# A nanobody against a Rieske domain-containing protein

The target was a Rieske domain-containing protein from Chromatiales, and the binder was a nanobody (VHH).

Target sequence: MTDTDTLNTTDWLPVCPQRELGPDERRIVSGPDCDILVINADGVILAVTNECSHQALPLSEARLDGDVIACPWHNAEFCLRTGEALSAPAYEPIGCHDIRIEGDQIYVSAQPRDEQHS

Starting design: EVQLVESGGGLVQPGGSLRLSCAASGFTFSKQSMSWVRQAPGKGLEWVATINEDGSSTIYVDSVKGRFTISRDNAKKSLYLQMNSLRAEDTAVYYCAAFLETIELPGVVALYRGQGTLVTVSS

Numbering runs sequentially along each chain and follows no antibody scheme. All structures and outcomes were computed, and none was measured by experiment.

The starting design held the target mainly through CDR3. Binder G107, V109 and L111 made backbone-to-backbone hydrogen bonds with target I99, I45 and G43, respectively. Around them, binder F99, V108 and V109 covered a hydrophobic patch on the target's strands, formed by V44, I45, L46, I99 and I101.

Elsewhere, binder S33 and E53 hydrogen-bonded to the backbone of target G103, although E53 lay near the like charge of target E102. Binder W47 and I59 rested against target R19.

## I59D/L105Y/V109Y

The first candidate changed binder I59, beside target R19; L105, against target R81; and V109, among target I45, I99 and I101. With these substitutions, the nanobody was predicted to bind more avidly, and it became the baseline.

D59 formed a salt bridge with R19, though close to the target's acidic D104. Y105 spanned target R81 and T82, while Y109 kept its backbone bond and lay along target I99, R100 and I101. Binder F99 also gained contact with target Q18. This candidate alone could not apportion the credit.

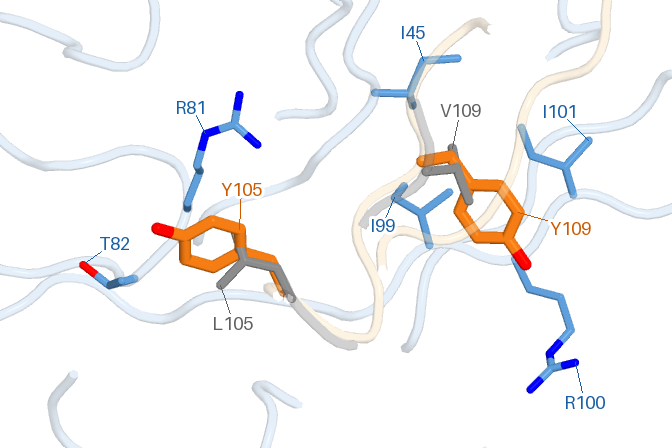
V109Y and L105Y are shown with old side chains in gray, new ones in orange, and target I45, R81, T82, I99, R100 and I101 in blue. The close-ups each come from a single predicted structure, whose polar contacts are dashed; the discussion ignores those that don't recur across predictions.

## Y109V

Binder Y109, lying along target I99 to I101, was returned to valine. The computed call was that binding went down, so tyrosine stayed.

Valine kept the backbone bond and touched target I45 and I99, but not R100 or I101. A new bond from the binder's G107 backbone to target R113 did not compensate. The ring probably helped by covering more of the strand.

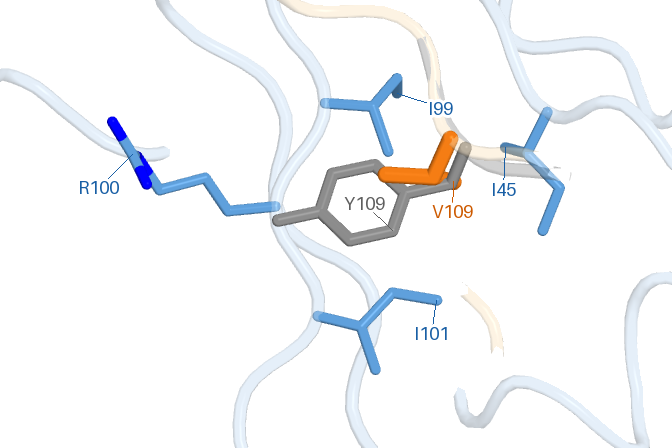
Y109V is shown with target I45, I99, R100 and I101.

## L111Y

Binder L111, which rested on target G43 and bonded to its backbone, became tyrosine. In the model, the target was engaged better than by the baseline, and L111Y was carried forward.

The contacts were unchanged and did not explain the gain. A flat ring may fit well over the exposed backbone of a glycine.

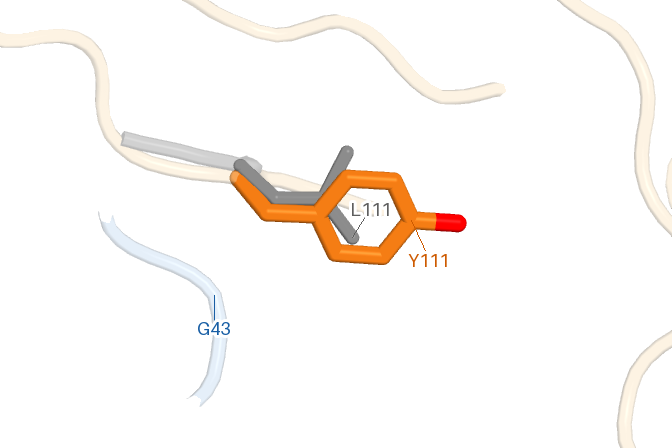
L111Y is shown beside target G43.

## S35D/G107F/Y111V

This candidate altered binder S35, which grazed target Q18; G107, backbone-bonded to target I99; and Y111, over target G43. It was predicted to bind far less avidly and was set aside.

No reliable pose emerged. The added charge, the bulk at 107 or the lost ring at 111 could each have contributed.

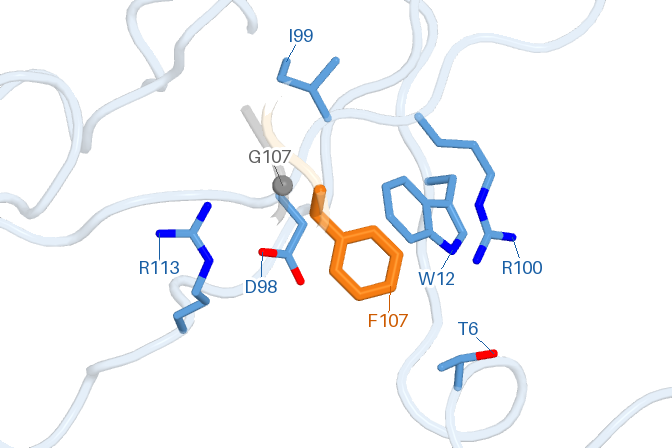
G107F is shown with target T6, W12, D98, I99, R100 and R113.

## G107Y

Binder G107, the backbone partner of target I99, was changed alone to tyrosine. Predicted binding fell sharply, and the baseline kept glycine.

The nanobody could not be placed with confidence. A large side chain may have disturbed the way CDR3 met the target strand.

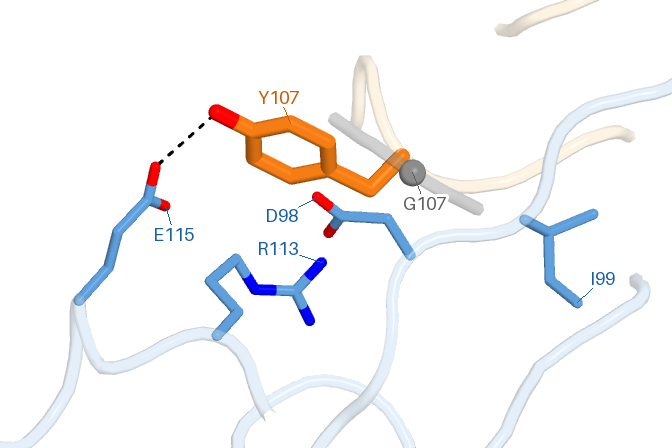
G107Y is shown with target D98, I99, R113 and E115.

## S33H/Y109V/Y111K

Here the substitutions fell on binder S33, bonded to target G103; Y109, along target I99 to I101; and Y111, on target G43. Modelled engagement was far worse than the baseline's, and none was kept.

The pose was too uncertain to assign contacts. Y109V had been unfavorable alone, but its share of this loss was unknown.

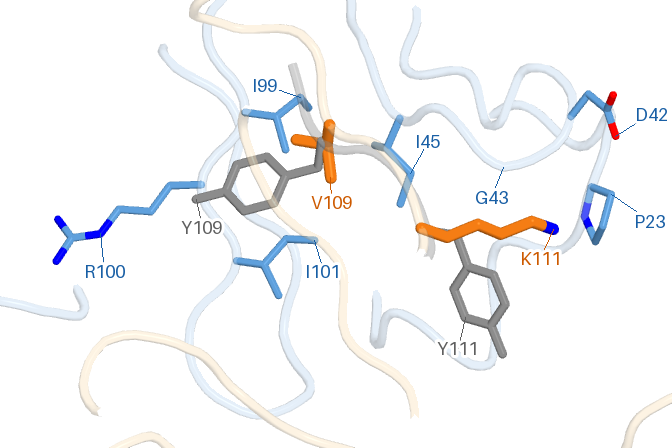
Y109V and Y111K are laid onto the earlier design's pose, near target residues including D42, G43, I45 and I99 to I101.

## P106H

Binder P106, which only brushed target D98 and R113, became histidine. The candidate was expected to bind about as before, and proline stayed.

H106 hydrogen-bonded to D98, and its backbone to R113. These bonds may have only repaid the cost of displacing water and losing proline's rigidity.

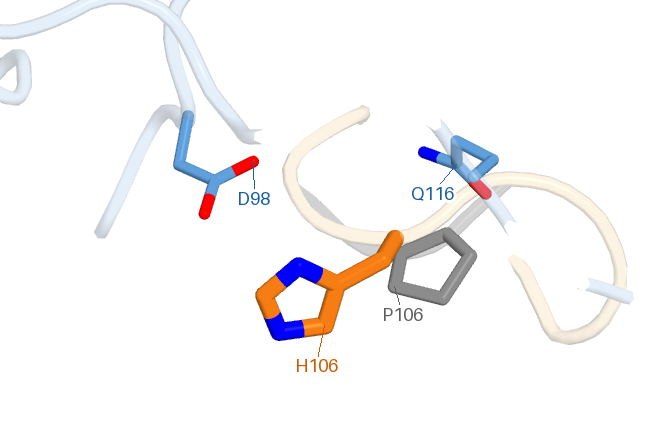
P106H is shown with target D98 and Q116.

## Y111T

Threonine replaced binder Y111, which covered target G43. The computed call was a steep drop in binding, so tyrosine remained.

No dependable pose was found. Since both leucine and tyrosine had supported the contact, a short, β-branched side chain probably covered too little surface or shifted the backbone.

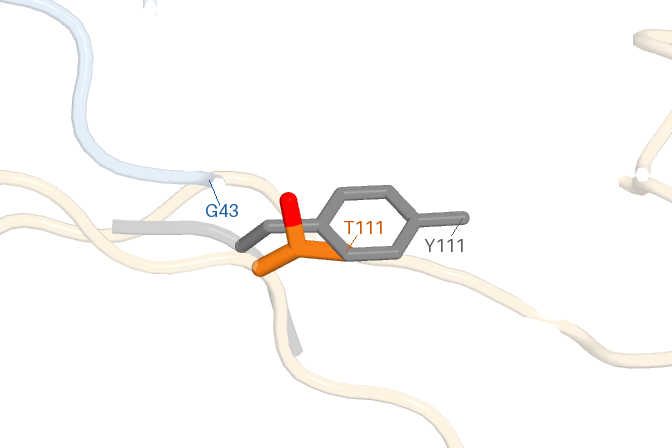
Y111T is laid onto the earlier design's pose beside target G43.

## S33H

Binder S33, which touched target G103 and bonded to its backbone, was changed alone to histidine. The target was predicted to be engaged far less well than by the baseline, which stood.

The model gave no trustworthy placement. An imidazole ring was probably too large for a site suited to a small hydroxyl.

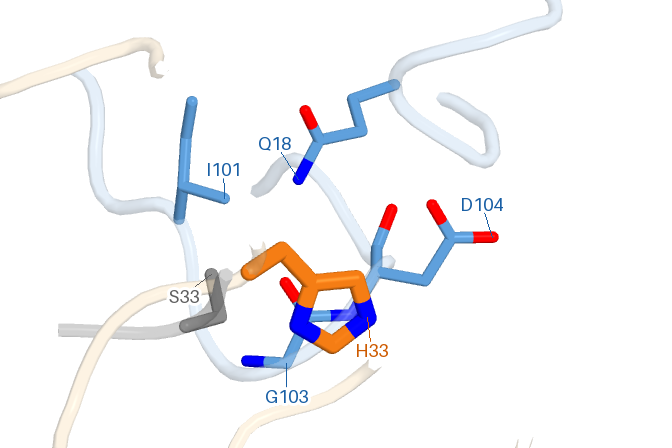
S33H is shown with target Q18, I101, G103 and D104.

## S33D/N52Q/D59M

This candidate changed binder S33, bonded to target G103; N52, in marginal contact with the same glycine; and D59, paired with target R19. It was expected to bind much less avidly and was dropped.

The complex had no convincing pose. M59 could not form a salt bridge, and D33 would have brought negative charge near target E102 and D104, but no substitution was isolated.

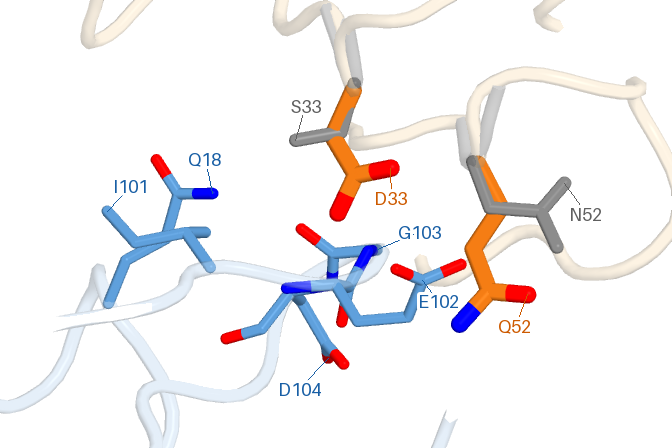
S33D and N52Q are laid onto the earlier design's pose, with target Q18 and I101 to D104.

## S33L

Leucine replaced binder S33 at its hydrogen bond to target G103. Computed binding was down by a wide margin, and serine was retained.

L33 touched target G103 and D104, but the hydrogen bond disappeared, as did the contact between binder T50 and target D104. Hydrophobic bulk apparently could not replace a compact polar fit.

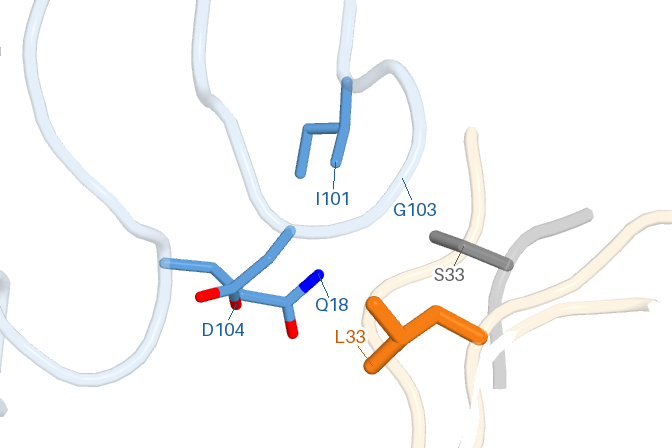
S33L is shown with target Q18, I101, G103 and D104.

## F99Y

Binder F99, seated on target I45 and I101 and touching Q18, became tyrosine. The modelled target was engaged better than by the baseline, and F99Y was carried forward.

The ring stayed on both isoleucines and gained a hydrogen bond to target N40. The added hydroxyl probably satisfied a polar group at the rim of the hydrophobic patch.

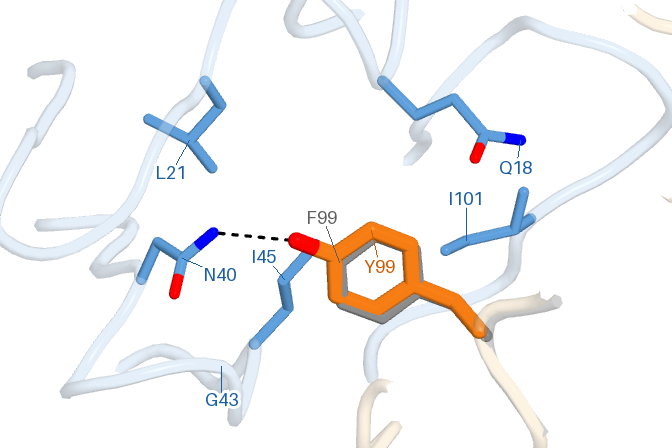
F99Y is shown with target Q18, L21, N40, G43, I45 and I101.

## G107A

Binder G107, backbone-bonded to target I99, became alanine. The nanobody was predicted to bind far less avidly, so glycine stayed.

A107 had no lasting contact with the target. Binder V108 gained contact with target V44, but binder Y109 lost a hydrogen bond that it made to the target's I101 backbone in the baseline. Even a methyl group seemed enough to shift the loop.

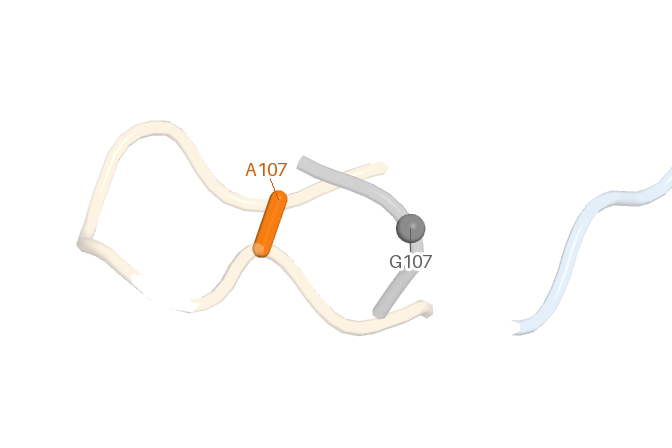
G107A is shown with the old binder laid onto the new pose and no target residue near enough to draw.

## Y99M

Methionine replaced binder Y99, which bonded to target N40 and covered I45 and I101. The prediction put binding far down, and tyrosine was kept.

M99 still reached both isoleucines but lost the bond to N40. The hydroxyl and the rigid ring probably both mattered.

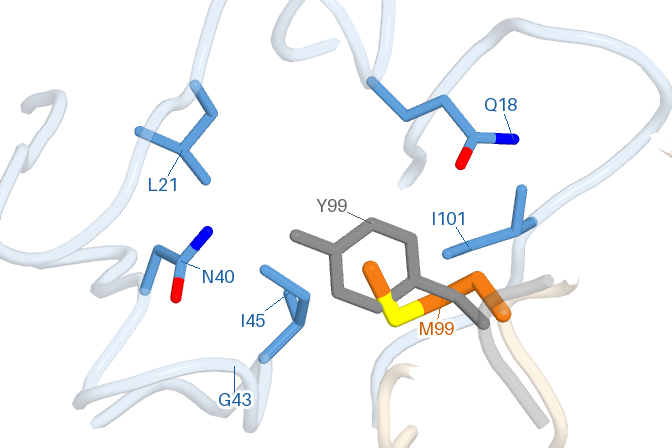
Y99M is shown with target Q18, L21, N40, G43, I45 and I101.

## Y109N

Binder Y109, which lay along target I99 to I101 and bonded to the backbones of I45 and I101, became asparagine. Computed engagement was far poorer than the baseline's, and the substitution was discarded.

No pose could be trusted. A short polar side chain presumably left the hydrophobic strand uncovered.

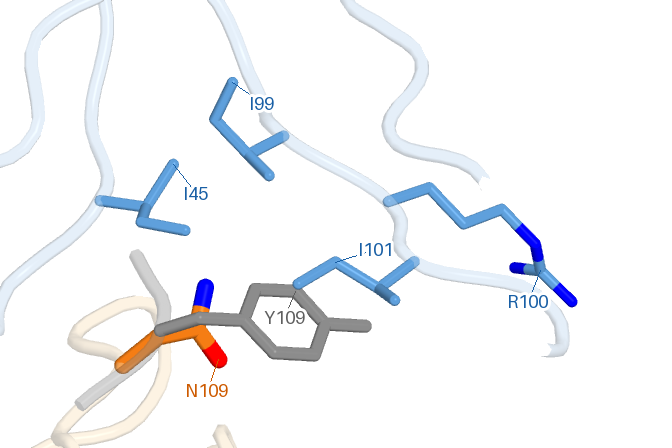
Y109N is laid onto the earlier design's pose, with target I45, I99, R100 and I101.

## G107Y alongside Y99

Tyrosine again replaced binder G107 opposite target I99, now in the baseline carrying Y99. The candidate was predicted to bind far less avidly and was not adopted.

This time Y107 kept the backbone bond and leaned on target D98 and R113, so its contacts did not explain the loss. Together with the alanine result, this suggested a loop shape that glycine adopts most easily.

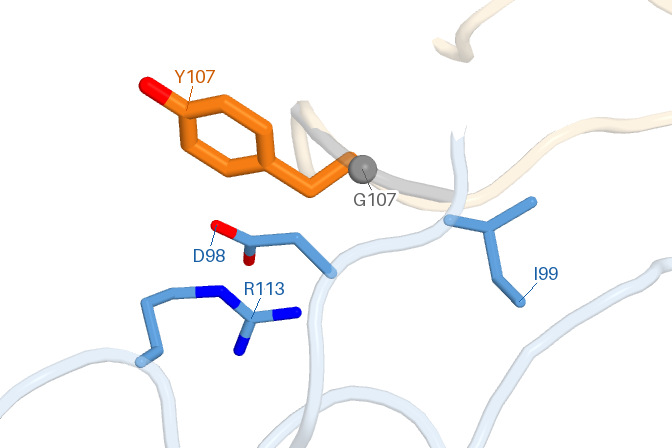
G107Y is shown with target D98, I99 and R113.

## The design with I59D/F99Y/L105Y/V109Y/L111Y

The best design was the baseline established by F99Y. It ranked far above the start in predicted binding, and its interface was modelled with moderate confidence.

Final sequence: EVQLVESGGGLVQPGGSLRLSCAASGFTFSKQSMSWVRQAPGKGLEWVATINEDGSSTDYVDSVKGRFTISRDNAKKSLYLQMNSLRAEDTAVYYCAAYLETIEYPGVYAYYRGQGTLVTVSS

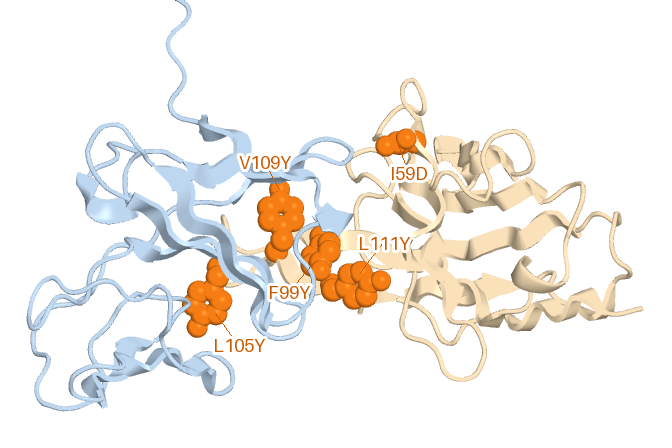
The whole final complex is shown with the target in pale blue, the binder in pale orange, and side chains that differ from the start as orange spheres.

## What the target wants from a binder

The predictions favored a CDR3 whose backbone bonded to target I99, I45 and G43, supported by tyrosines. Binder Y99 covered target I45 and I101 while reaching N40, binder Y109 lay along target I99 to I101, and binder Y111 rested over target G43. Binder D59 and Y105 made plausible contacts with target R19 and R81, but neither was tested alone.

Two binder positions were best left small: glycine at 107, and serine at 33 for its bond to target G103. The predictions argued against adding a side chain at 107, enlarging 33, or trading the rings at 99, 109 and 111 for nonaromatic residues. Extra contacts alone, as with histidine at 106 or tyrosine at 107, did not improve predicted binding.